User: The target is a DUF4411 family protein.

Target sequence: MDANTFIEAKELYYPFDIVPEYWDWLVYQGSLQNLKVPVEIYTEINGANQDKKYHDELAKWARTVDVKSNLVLDEELDYGLVNTVITQGYVASPTEADLLKMGRDPFLIAYALTDPQNITVVTTEASKPTKKGANRHVPDVCKHFGVQCCNTFSLVRSLGFSTNWKKSV

Starting minibinder: QKSQLVDLMIYRLKRRAKKGKITEESIKKNMEVAEKMMFQVKKNSKNGKDDKLVKRFKKLIFIFKKYLKKLKQ

Predicted complex (target, then binder):
């Protein structure tokens, strides 16, 4: 999952005060090995960056032992895969400006490249095939590598979230 | 969202070292990739525009060498 999947969920779809069940469900799905957030993306939502505007309830949730234990993907990553995503998926000779535009997305995609048949990237970004170089969207880069990509709604539907999910398990 | 790629690589390396999960082989492999990336940036740099990025790569490589030295002790 990229960082915006959590931010949009908090702000638009599943606010903590309205649908707290969603946030418990994410941890549950992580405990089943169905859902992970790469550690590079986790640092974007856990309030460790003091320049972050929203480190309130989302940051508190992200810092819980249950999130850290069950949802954070903290496996070894081959920097060769990260460089492959950058140079073959975005731009062959990236500038500093290009790398800033890509942000943390090369790490997200590189994790999926370790097992592209079984790992799906979850992002809020929509496909825009006319975008070039460092401006390419995550779904379009995933397609280039044969990596599956979906949005938050597809994730929720595929894994079967409902507000009574605890009663179903 | 304006996070530098190299800063994330440094963060990841320090985090794994703190957990005792680094190996001599993984350090050598990833340091070689970092050196390759820095060389490409230097090769394509114009008017010192990417000098900060090169300095960030140099910092990452220094940290790799520090951890590699500790593993050999």
């Amino acid at each position: 999952m990229d960082a915006n999947t959590f931010i949009e969920a908090k702000e638009l779809y599943y606010p903590f005060d309205i649908v707290p069940e969603y946030w418990d469900w994410l941890v549950y799905q992580g405990s089943l090995q169905n859902l992970k957030v790469p550690v590079e993306i986790y640092t974007e939502i856990n309030g460790a960056n003091q320049d972050k505007k929203y480190h309130d309830e989302l940051a508190k949730w992200a810092r819980t032992v249950d999130v850290k234990s069950n949802l954070v993907l903290d496996e070894e990553l081959d920097y060769g895969l990260v460089n492959t995503v950058i140079t073959q998926g975005y731009v062959a000779s990236p500038t500093e400006a290009d790398l800033l535009k890509m942000g943390r997305d090369p790490f997200l995609i590189a994790y999926a490249l370790t097992d592209p048949q079984n790992i799906t990237v979850v992002t809020t970004e929509a496909s825009k095939p006319t975008k070039k170089g460092a401006n390419r969207h995550v779904p379009d880069v995933c397609k280039h590598f044969g990596v599956q990509c979906c949005n938050t709604f597809s994730l929720v539907r595929s894994l079967g979230f409902s507000t009574n999910w605890k009663k179903s398990v | 969202q304006k996070s530098q790629l190299v800063d994330l690589m440094i963060y990841r390396l320090k985090r794994r070292a703190k957990k005792g999960k680094i190996t001599e082989e993984s350090i050598k492999k990833n340091m070689e990739v970092a050196e390759k990336m820095m060389f490409q940036v230097k090769k394509n740099s114009k008017n010192g525009k990417d000098d900060k990025l090169v300095k960030r790569f140099k910092k990452l490589i220094f940290i790799f060498k520090k951890y590699l030295k500790k593993l050999k002790q």

Expert: All structures and binding outcomes here are computed predictions, not measurements.

User: The first step is Q4D/V33A. Binder Q4 hydrogen-bonds to target E96 and touches L100, while binder V33 rests against target Y79 and G80. What happens?

Expert: Predicted affinity is about the same, so the starting sequence remains the working design. D4 puts a like charge near target E96, and A33 touches only target Y79. Opposing effects could be cancelling.

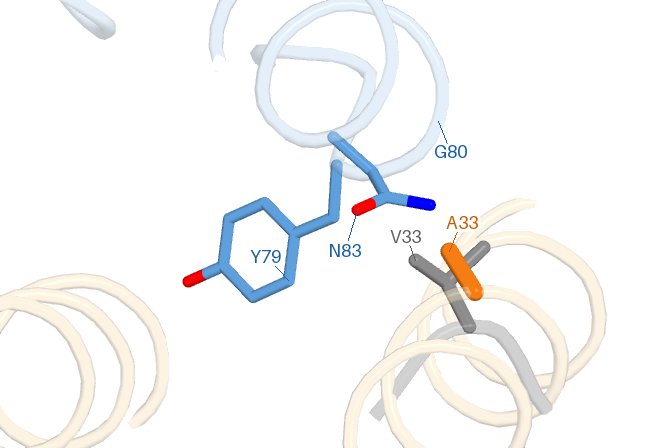
V33A by target Y79, G80 and N83, with the old side chain gray, the new orange and the target blue. Here and below, any dashes link polar atoms that lie close in one sampled model; some don't hold up in repeat predictions, and the text doesn't count them.

User: What about L13F/K19Y? L13 grazes target Y79, and K19 forms a salt bridge with target D74.

Expert: The modelled interface deteriorates sharply. F13 still only grazes the target, and Y19 finds no steady partner. Losing the charge pair may contribute.

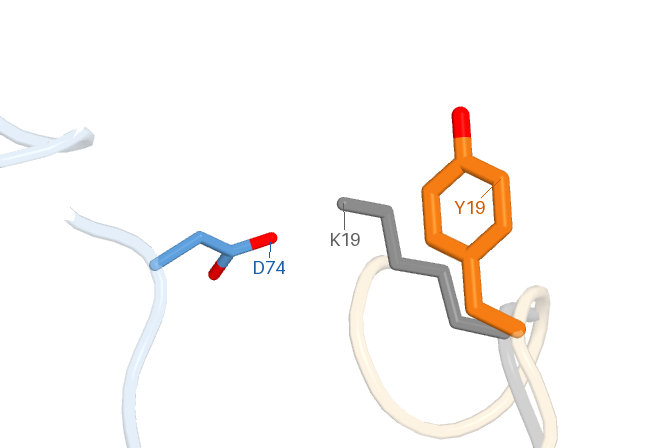
K19Y beside target D74.

User: And M9Q/R16H? M9 lies against target Y79, V82 and F107; R16 pairs with target D74.

Expert: Predicted affinity is lower. Q9 retains only target Y79, while H16 hydrogen-bonds to target D74 without the salt bridge. Both hydrophobic packing and charge pairing probably suffer.

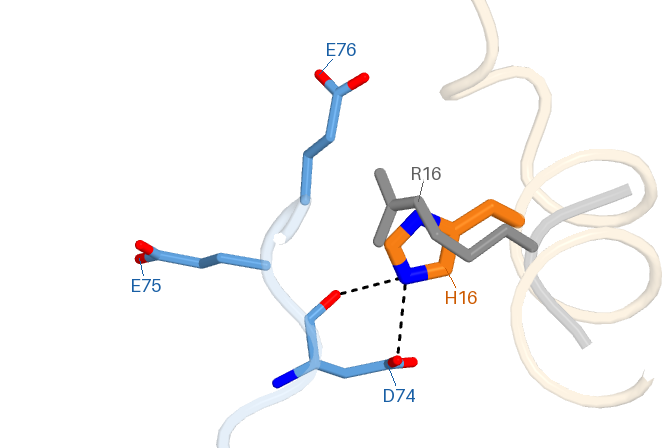
R16H with target D74, E75 and E76.

User: How does Q1F/D50G fare? Q1 brushes target E44 and L100; D50 hydrogen-bonds to target E96's backbone, despite their like charges.

Expert: It brings a large predicted loss. F1 packs against target L100, but G50 has no steady contact, and binder S3 loses its bond to target R104. Glycine may loosen the third helix.

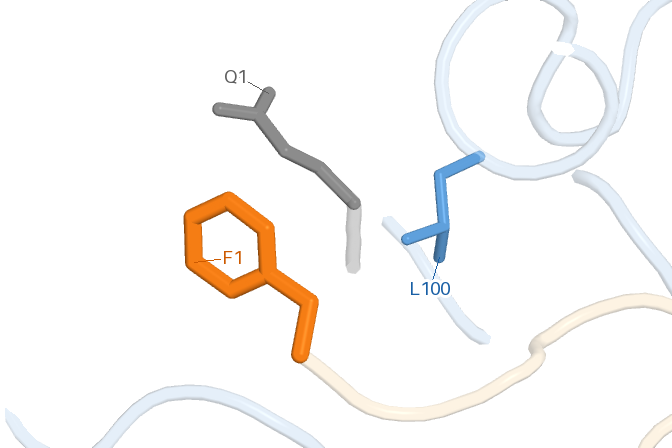
Q1F near target L100, with the old binder laid onto the new pose.

User: In S3A/L53F, S3 starts out hydrogen-bonded to target R104, and L53 sits against target E96 and L99. The result?

Expert: Predicted affinity is much lower. A3 lacks the bonding hydroxyl, and although F53 also reaches target L100, binder L5 loses target L99. The larger ring may disturb neighboring packing.

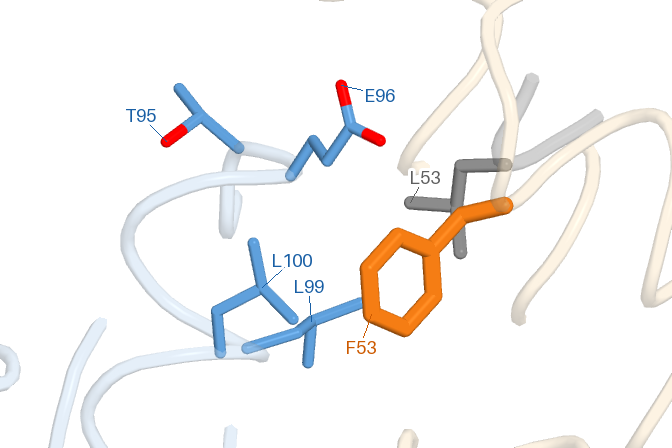
L53F among target T95, E96, L99 and L100.

User: What of Q1M/M9W? Q1 only skims the target, whereas M9 contacts target Y79, V82 and F107.

Expert: The modelled interface deteriorates. M1 has no steady partner, W9 keeps only target Y79, and binder N30 loses its hold on that tyrosine. Methionine's flexible, nonpolar chain seems to fit better than tryptophan or glutamine.

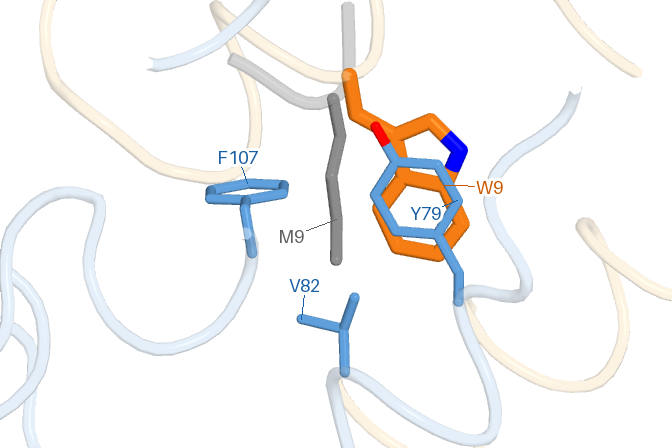
M9W with target Y79, V82 and F107.

User: Next is K29Q/K52S. K29 forms a salt bridge with target D78, and K52 grazes target E96.

Expert: This is a predicted gain and becomes the working design. Neither new residue contacts the target steadily, but the binder's opening loop changes partners: S3 meets target E96 and L99, and Q4 takes over the bond to target R104. That rearrangement may outweigh the lost bridge.

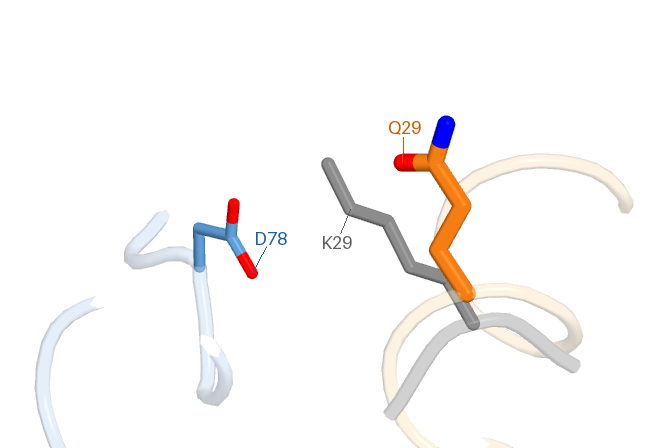
K29Q beside target D78.

User: And M37A/R56Y? M37 leans on target N83, and R56 pairs with target E96.

Expert: The predicted loss is large. The binder cannot be placed reliably, so its new contacts are unknown. Removing packing and a salt bridge together could explain this.

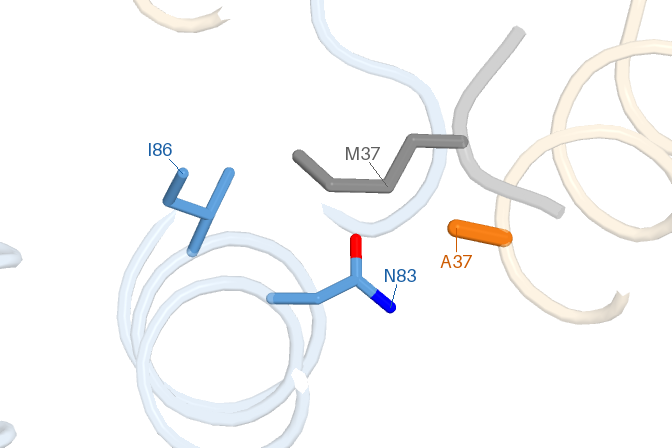
M37A near target N83 and I86.

User: What does L5K/R12K do? L5 nestles against target I86, L99 and F107. R12 pairs with target E40 and hydrogen-bonds to target Y111 and the E75 backbone.

Expert: Predicted affinity is far lower, and no trustworthy pose emerges. K5 would put charge in a hydrophobic patch, and K12 probably cannot reproduce arginine's spread of hydrogen bonds.

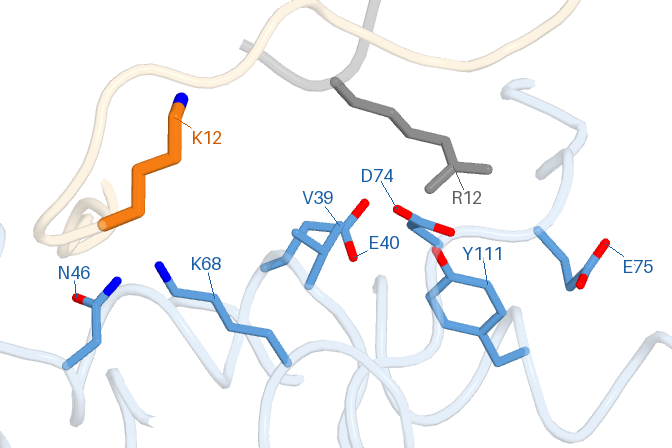
R12K laid onto the earlier pose, with target V39, E40, D74, E75 and Y111.

User: How about V33I/F64M? Both original residues touch target Y79, and V33 also meets target G80.

Expert: The modelled interface deteriorates greatly. Both replacements keep those partners, yet binder S3 and Q4 lose their recently gained contacts. The local contacts do not explain the result.

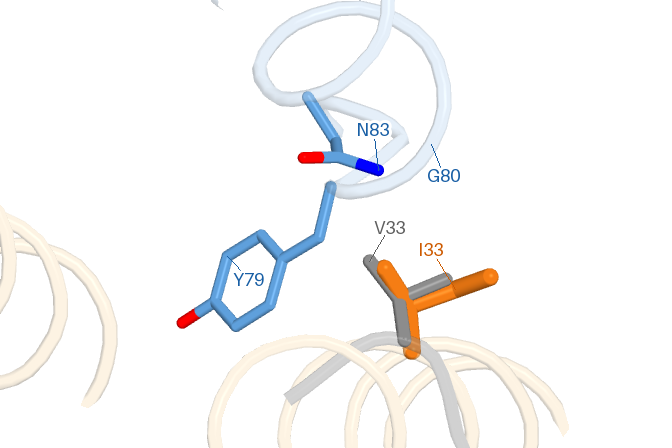
V33I by target Y79, G80 and N83.

User: Then Y11E/D50E? Y11 covers target V39 and T43, while D50 now lacks a steady partner.

Expert: Predicted affinity hardly changes, and the working design stays. Neither glutamate engages the target steadily, but binder R15 gains a salt bridge to target E40, perhaps offsetting the lost tyrosine packing.

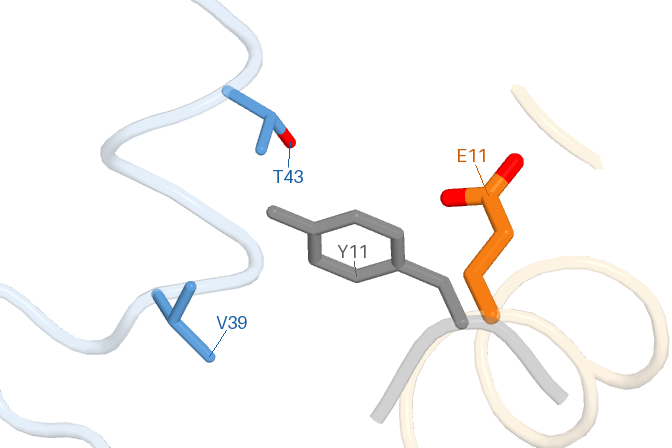
Y11E near target V39 and T43.

User: The next step is V33A/K36I. V33 contacts target Y79 and G80, and K36 brushes target N83.

Expert: The modelled interface improves, and both mutations join the working design. A33 keeps target Y79, while I36 only skims target N83. Binder N30 gains hydrogen bonds to target E76 and L77, and binder Q40 to target N83. The second helix may sit better, although V33A brought no predicted gain alongside Q4D.

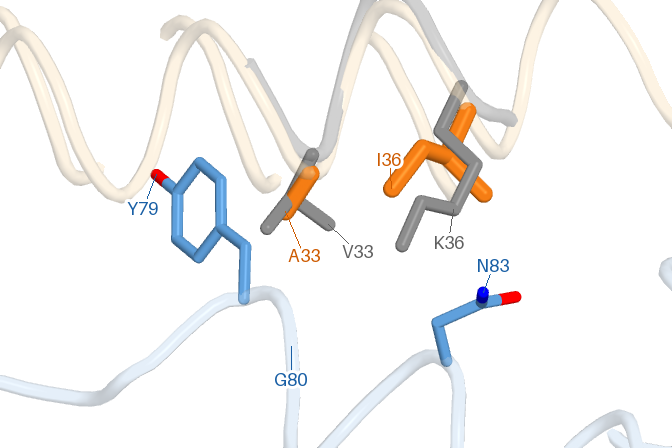
V33A/K36I with target Y79, G80 and N83.

User: What about D50N/F57Y? Neither original residue has a steady target contact.

Expert: A large predicted loss follows. N50 remains unengaged, Y57 grazes target L99, and binder S3 replaces Q4 at target R104. The added hydroxyl might disturb the binder's own packing.

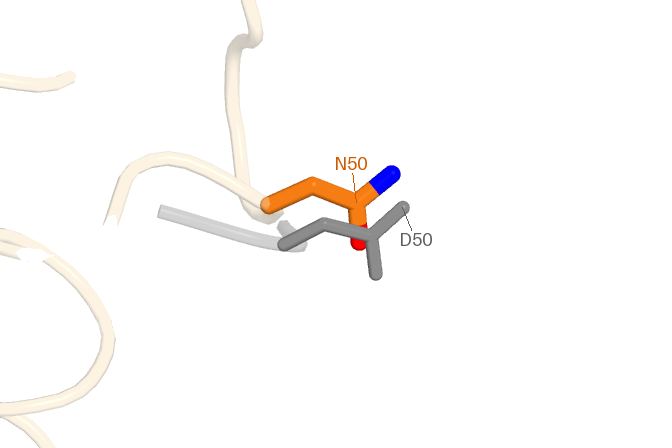
D50N, with no target residue close enough to draw.

User: And K2A/R56S? K2 lightly touches target E96 and L100; R56 forms a salt bridge with that glutamate.

Expert: Predicted affinity is much lower. A2 packs against target E96 and L99, but S56 makes no lasting contact. Both steps replacing R56 fare badly, suggesting that its charge pair matters, though neither isolates it.

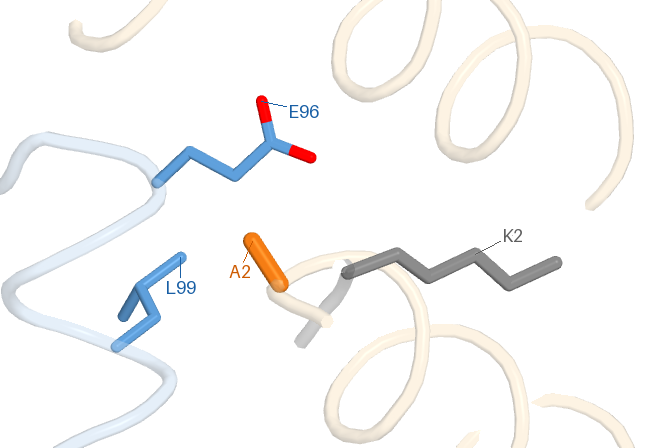
K2A by target E96 and L99, with the old binder laid onto the new pose.

User: How does R15S/D50N fare? R15 touches target V39 and pairs with target D74, while D50 has no steady partner.

Expert: Predicted affinity is higher, making this the working design. Neither new residue holds the target, but binder R12 picks up target V39 and D74, possibly using room that R15 vacates. Since D50N appears here too, F57Y looks the likelier cause of the earlier loss.

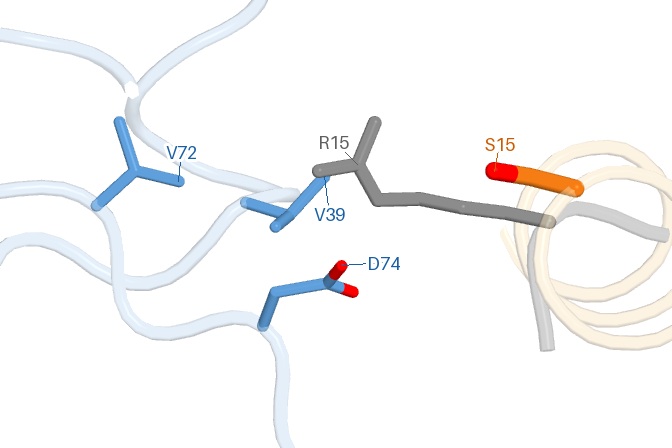
R15S near target V39, V72 and D74.

User: What happens with L5F/L13E? L5 contacts target I86, L99 and F107, and L13 has no lasting contact.

Expert: The modelled interface deteriorates badly. F5 adds target V82 and E13 hydrogen-bonds to target Y79, but the binder's opening loop loses contacts with target L99, L100 and R104. The bulkier ring may displace that loop.

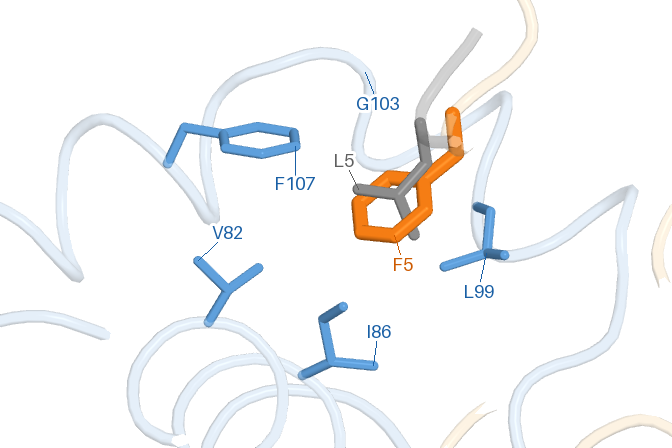
L5F among target V82, I86, L99, G103 and F107.

User: And K19E/N30L? K19 pairs with target D74, and N30 hydrogen-bonds to the backbone of target L77 and Y79.

Expert: The predicted loss is large, with no dependable pose to inspect. E19 would probably repel target D74, and leucine's side chain cannot make asparagine's hydrogen bonds.

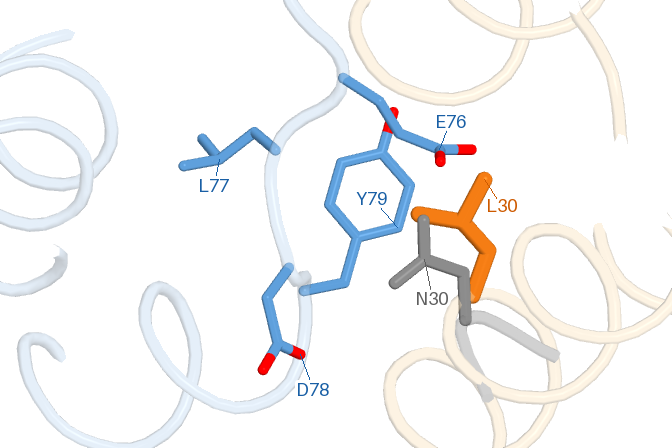
N30L laid onto the earlier pose, with target E76, L77, D78 and Y79.

User: Which design is best overall?

Expert: The one carrying R15S/K29Q/V33A/K36I/D50N/K52S, with a confidently modelled interface and far higher predicted affinity than the start.

Its sequence: QKSQLVDLMIYRLKSRAKKGKITEESIKQNMEAAEIMMFQVKKNSKNGKNDSLVKRFKKLIFIFKKYLKKLKQ

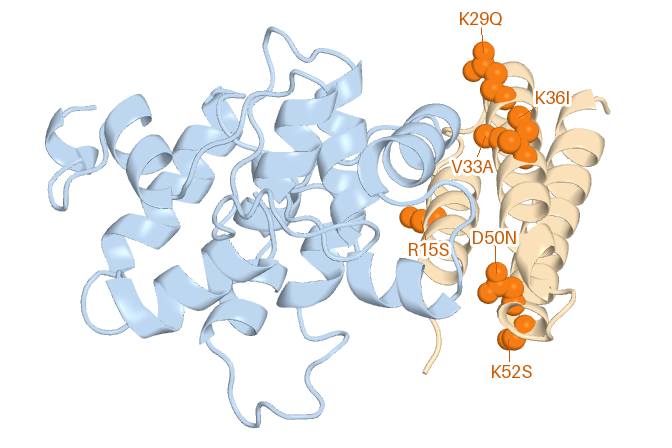
The final complex, with the target pale blue, the binder pale orange and mutated side chains as orange spheres.

User: What does this target want from a binder?

Expert: The predictions favor moderately sized hydrophobic side chains at binder L5, L8, M9 and L53, covering target Y79, I86, L99 and F107. Around these they favor positive charges: binder R12, R16 and K19 at target D74, with R12 also reaching target E40, and binder R56 at target E96. Polar binder residues add hydrogen bonds, S3 and Q4 to target E96 and R104, and N30 to the backbone of target L77 and Y79. Small side chains appear to suit binder positions 15 and 33.

They disfavor charge or aromatic bulk at binder position 5, glutamine or tryptophan at 9, and giving up the positive charge at 16, 19 or 56. Not every salt bridge is needed, since those of binder R15 and K29 disappear in predicted gains. Because the mutations come in pairs, each single-position preference remains an inference.